# Fitting a minibinder to a Bacillaceae response regulator domain

The surface covered by this 70-residue minibinder is a largely helical, partly nonpolar patch on a response regulatory domain-containing protein from Bacillaceae. All structures and binding changes described here are computed, and none is measured in the laboratory.

Target: MINVLIVEDDAMVSHINAIYLNQIEGFHLEGQVASVAEARDVIKQQPIDLILLDIYMPQQTGLELLSYIRKYEKGIDVIIISAASDTDSIQYALQNGVSDYIIKPFQFERFQHALLSYQEKQRIVKEKKQLNQSELDQLLGGDLPEKEDDQPMLPKGITQQTLTQISECVQAFGDKGFSTEQLANEVGMSRISIRKYLSFLEQQQVITSYIAYGNVGRPLTMYKCLPHRQAMIATYLE

Starting binder: MTEEEEIDRAVEQLVDFLGGSADPAKLRRLIKSISEAVPDYSLQEIVDHLMDLFESGQYDMIELLEKVKQ

The patch runs from target D10 along a helix bearing M12, H15, I16 and Y20, and takes in nearby Q107 and F108. Binder helices 2 and 3 cover the M12 end, while helix 4 lies across Y20 and F108. Each variant carries substitutions in the binder and is compared with the best design so far.

## 1. I34F + H49N + E55A

I34, in helix 2, rests on target M12 and H15. In helix 3, H49 touches target M12 and hydrogen-bonds to target D10, while E55 has no steady partner. With these substitutions, predicted binding goes up, and all three are carried forward.

F34 also reaches target I16, whereas N49 keeps M12 but gives up D10. A55 remains unengaged. The larger ring at position 34 may cover the nonpolar patch better, though its share of the gain is not isolated.

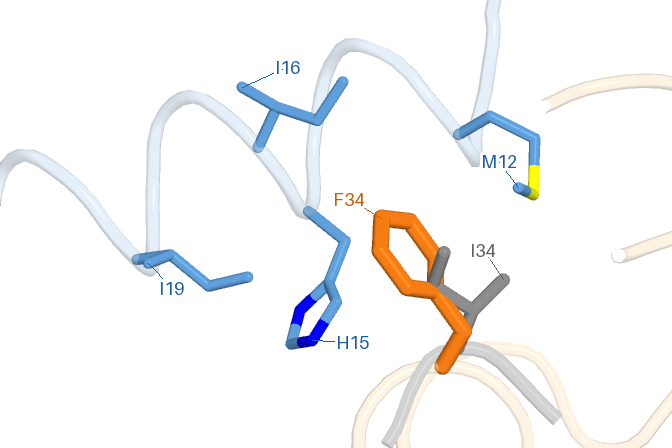
I34F beside target M12, H15, I16 and I19, with the old side chain gray, the new one orange and target residues blue. Only one of the repeated predictions is pictured each time, with dashes for its possible hydrogen bonds; only those that persist from model to model count as bonds in the text.

## 2. A37L + K69E

A37, in helix 2, sits against target H15, and K69, near the binder's end, grazes target N22 and Q23. Think of this pair as a large downgrade to predicted binding.

L37 still meets H15, but the binder shifts and E69 has no steady contact. Leucine may be too bulky here, or the charge reversal may be costly.

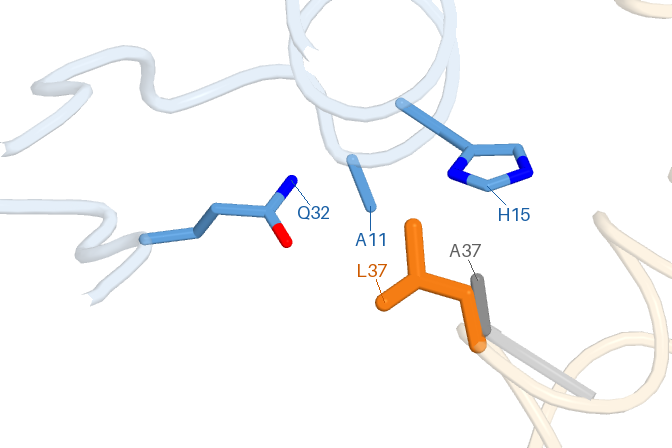
A37L near target A11, H15 and Q32, with the old binder overlaid on the new pose.

## 3. S21E + K67L

Loop residue S21 has no steady target contact. K67, in helix 4, lies against target Y20, Q23 and F108, its backbone hydrogen-bonded to Q23. Together the substitutions strengthen modelled binding, and both are kept.

L67 preserves those contacts, and E21 makes none. Leucine plausibly suits the aromatic surroundings because it packs without bringing a charge that needs water.

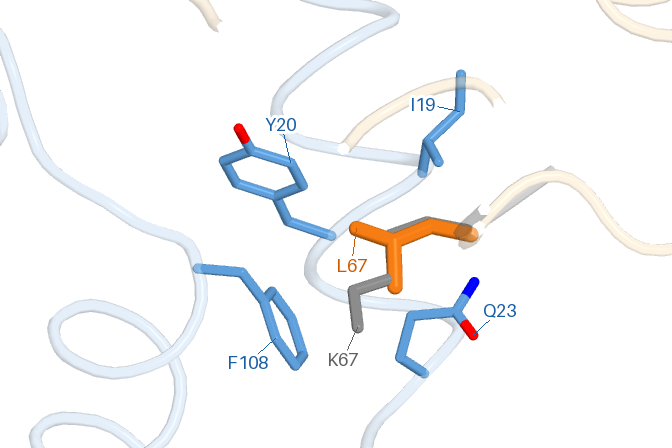
K67L among target I19, Y20, Q23 and F108, with the old binder overlaid on the new pose.

## 4. Q58K + E63D

Loop residue Q58 skims target K104, P105 and F106. E63, in helix 4, touches target Q107 and F108 and hydrogen-bonds to Y20 and the F108 backbone. The predicted advantage goes to the best design so far, by a wide margin.

D63 trades those contacts for a salt bridge with target R195, and K58 settles on P105. Binder L53 and Y59 also leave target V13. Aspartate keeps the charge but is probably too short to reach glutamate's partners.

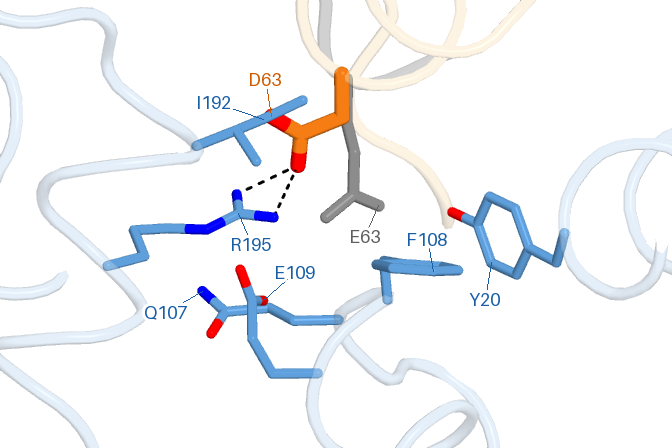
E63D with target Y20, Q107, F108, E109 and R195.

## 5. Q58I + E63K

The same positions change: Q58, at the edge of the target's K104 loop, and E63, bonded to target Y20 and F108. If this pair is applied, binding is expected to fall sharply.

I58 only brushes target P105 and F106. K63 touches F108 and forms a salt bridge with target E109, but cannot accept the hydrogen bonds that glutamate did. A new ion pair seems poor compensation, although position 58 may also contribute.

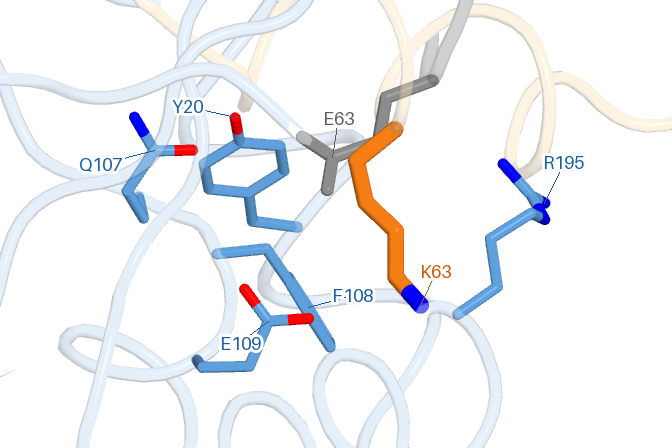
E63K with target Y20, Q107, F108, E109 and R195.

## 6. V38F + I62M + V68W

Loop residues V38 and V68 touch target A11 and I19, respectively, while I62 in helix 4 has no steady partner. The set amounts to a major downgrade in computed binding.

F38 spreads onto target M12 and H15, W68 stays on I19, and M62 remains unengaged. Despite some gains elsewhere, binder L50 loses M12, L53 loses target V13, and L67 loses its backbone bond to target Q23. The bulky rings may crowd their neighbours out of position.

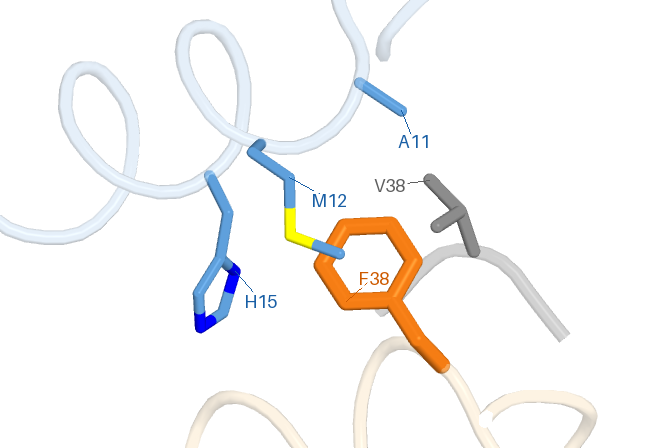
V38F beside target A11, M12 and H15.

## 7. E21K + A55V + Y59Q

E21 and A55 have no steady target contacts, whereas loop residue Y59 now lies across target V13, I16 and K104. These substitutions weaken predicted binding.

Q59 keeps I16 and hydrogen-bonds to target Y20, but leaves V13 and K104. The other new residues stay unengaged. Glutamine may be a poor substitute for a broad ring on this largely nonpolar surface.

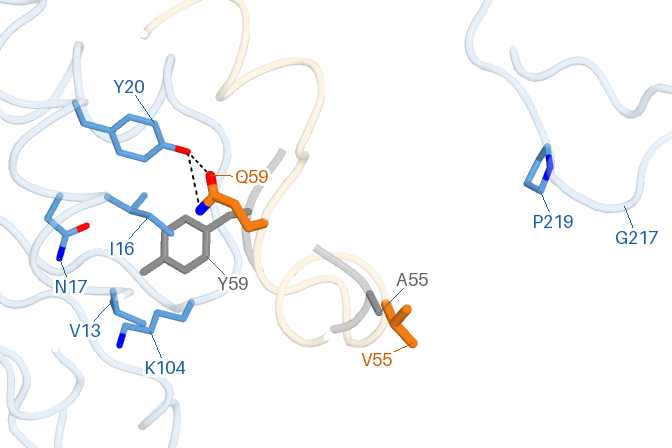
Y59Q and A55V with target V13, I16, N17, Y20, K104, G217 and P219.

## 8. E21M + Y59F

E21 again starts without a partner, and Y59 against target V13, I16 and K104. Against the best design so far, predicted binding is about a tie, and the variant is not adopted.

M21 makes no contact and F59 retains only I16. The pose shifts, and binder E63 loses its hydrogen bond to target Y20. Neither that bond nor the Y59 hydroxyl appears indispensable. Since Q59 also kept I16, the ring may matter more than the number of neighbours.

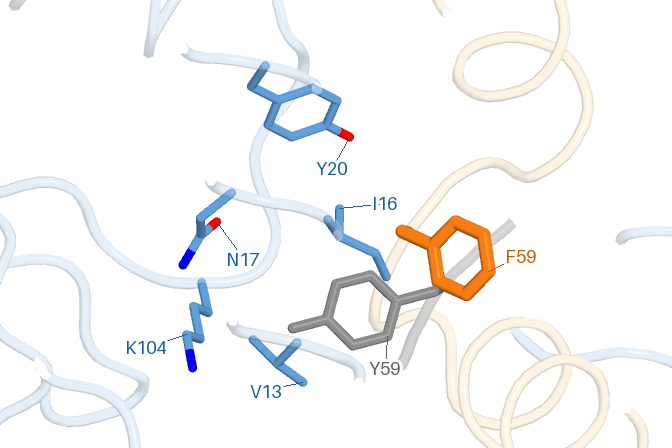
Y59F with target V13, I16, N17, Y20 and K104.

## 9. F54Q + K69A

F54, in helix 3, has no steady target contact, and K69 lightly touches target Q23. With both replaced, modelled binding drops steeply.

Q54 grazes target R218 and P219, and A69 has no partner. Elsewhere, binder S33 and F34 lose target H15, while V38 picks it up. That disruption may explain the drop, but the contacts do not show which substitution causes it.

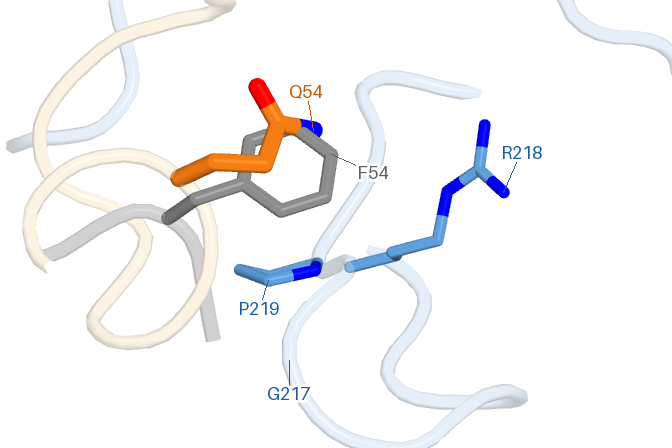
F54Q near target G217, R218 and P219.

## 10. F34M + A55L

F34 covers target M12, H15 and I16, while A55 has no steady partner. This pair is a downgrade to expected binding.

M34 reaches the same residues and L55 reaches none, but the pose shifts. Binder Y59 gains target F106, and E63 loses its bond to target Y20. Flexible methionine may seat the helix less firmly than a rigid ring, though L55 could also be responsible.

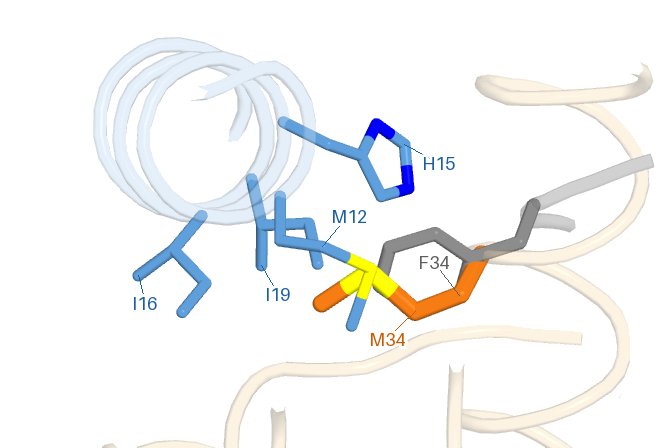
F34M against target M12, H15, I16 and I19.

## 11. D60F + E63Q + L67P

Loop residue D60 has no steady contact, while E63 and L67 hold helix 4 against target Y20 and F108. The three substitutions greatly weaken computed binding.

The binder takes a different pose, with F60 on target Y20, Q23 and F108 and neither Q63 nor P67 engaged. Proline lacks the backbone NH that helical hydrogen bonding needs, so distortion of helix 4 is one plausible cause.

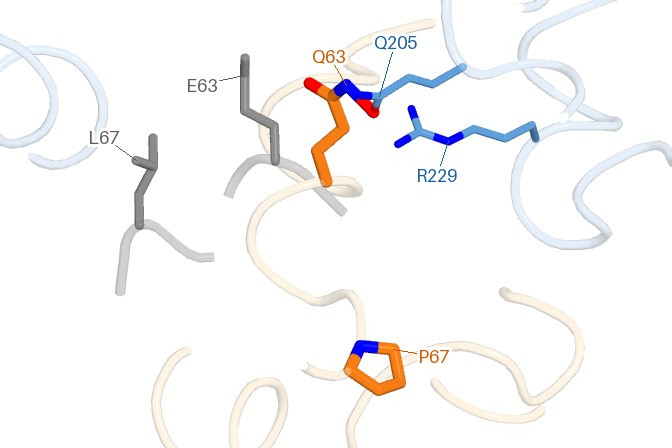
E63Q and L67P with target Q205 and R229, the old binder overlaid on the new pose.

## 12. L18I + F34I

L18, in helix 1, has no steady target contact, and F34 spans target M12, H15 and I16. Here the prediction strongly favors the best design so far.

Restoring isoleucine at position 34 forfeits I16, and binder V68 slips off target I19. This supports the value of the phenyl ring, although I18, still unengaged, might disturb the binder's own packing.

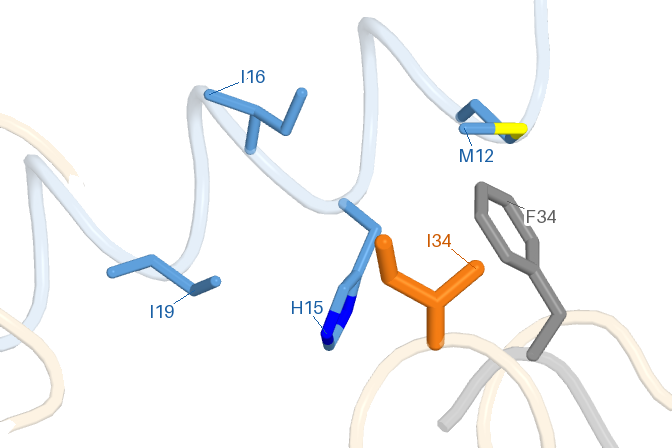
F34I against target M12, H15, I16 and I19.

## 13. S33V + F54L

S33, in helix 2, hydrogen-bonds to target H15 through both side chain and backbone, while F54 has no steady partner. If these substitutions are made, predicted binding goes down markedly.

V33 touches H15 without either bond, and L54 just reaches target Y213. Valine has no hydroxyl to offer the imidazole, which probably accounts for part of the loss.

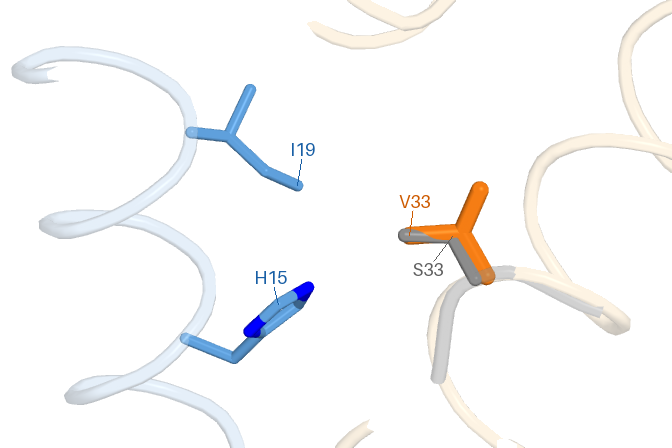
S33V beside target H15 and I19.

## 14. F34W + A37Q + L67Q

F34 and A37 flank target H15, and L67 lies on target Y20, Q23 and F108. Think of this combination as a severe downgrade to modelled binding.

No reliable pose emerges, so new contacts cannot be assigned. Extra bulk near H15 and polarity near F108 are both possible causes.

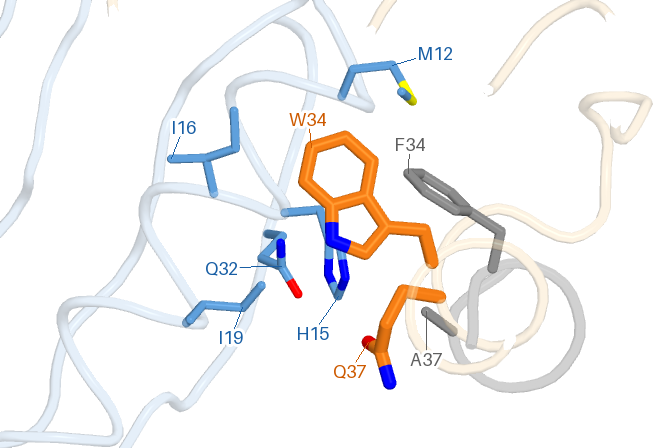
F34W and A37Q with target M12, H15, I16, I19 and Q32.

## 15. D52R + F54Q

Neither D52 nor F54, both in helix 3, has a steady target contact. The pair strengthens predicted binding and is carried forward.

R52 forms a salt bridge with target D10, while Q54 has no steady partner. Replacing an acid with a long, positive side chain near D10 is the likeliest source of the gain. F54Q also appeared in variant 9, so it is evidently tolerable in some settings, which casts suspicion on K69A there.

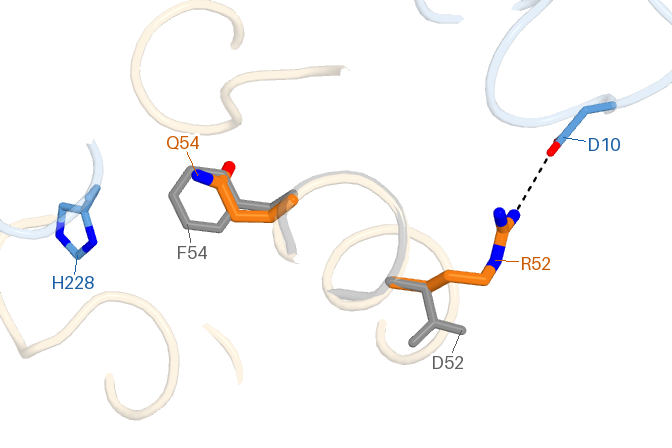
D52R and F54Q with target D10 and H228, the old binder overlaid on the new pose.

## 16. D8E + I62L

D8 in helix 1 and I62 in helix 4 both lack steady target contacts. Computed binding is roughly level with the best design so far, which is retained.

Neither new residue engages the target, as might be expected of conservative substitutions outside the interface.

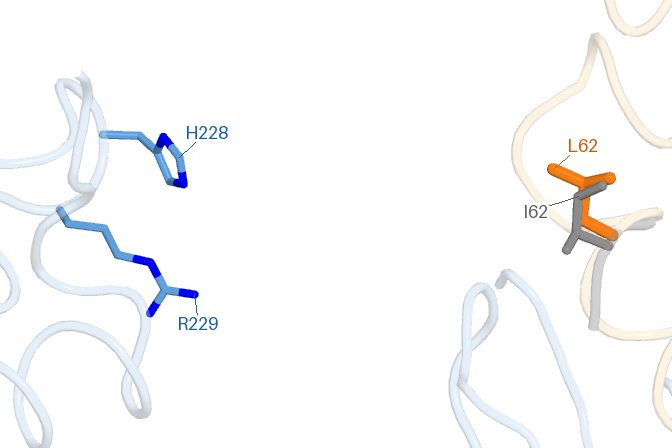
I62L near target H228 and R229.

## The resulting design

Variant 15 is the best overall, carrying S21E + I34F + H49N + D52R + F54Q + E55A + K67L. Its interface is modelled with confidence, and it is predicted to bind far better than the starting design.

Final binder: MTEEEEIDRAVEQLVDFLGGEADPAKLRRLIKSFSEAVPDYSLQEIVDNLMRLQASGQYDMIELLELVKQ

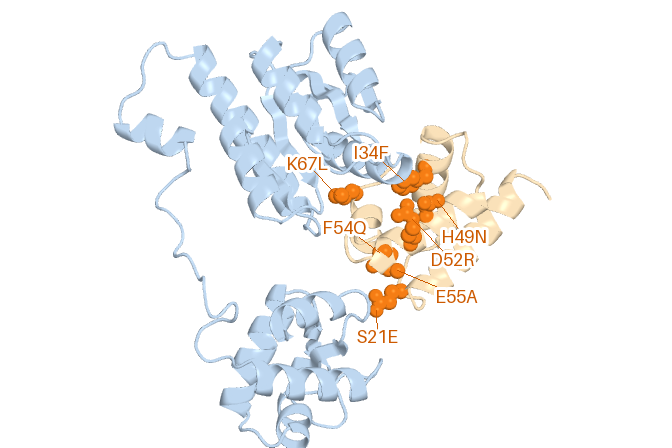
The final complex, with the target pale blue, the binder pale orange and side chains that differ from the start shown as orange spheres.

## What this target wants from a binder

The predictions favor nonpolar side chains of fitting size along the target helix. These are phenylalanine at binder position 34 over target M12, H15, I16 and I19, an aromatic ring at 59 over target I16, and leucine at 67 against target Y20 and F108. Binder Y41, L50, L53 and L64 complete this layer but were never varied.

The favored polar contacts come from serine at 33 for target H15, arginine at 52 for target D10, and glutamate at 63 for target Y20 and the F108 backbone.

The predictions argue against extra bulk at 37, 38 and 68, proline in helix 4, and replacing E63 or K69. Because substitutions always came in groups, each preference is an inference. A new salt bridge or broader contact appears to help most when the existing interface stays in place.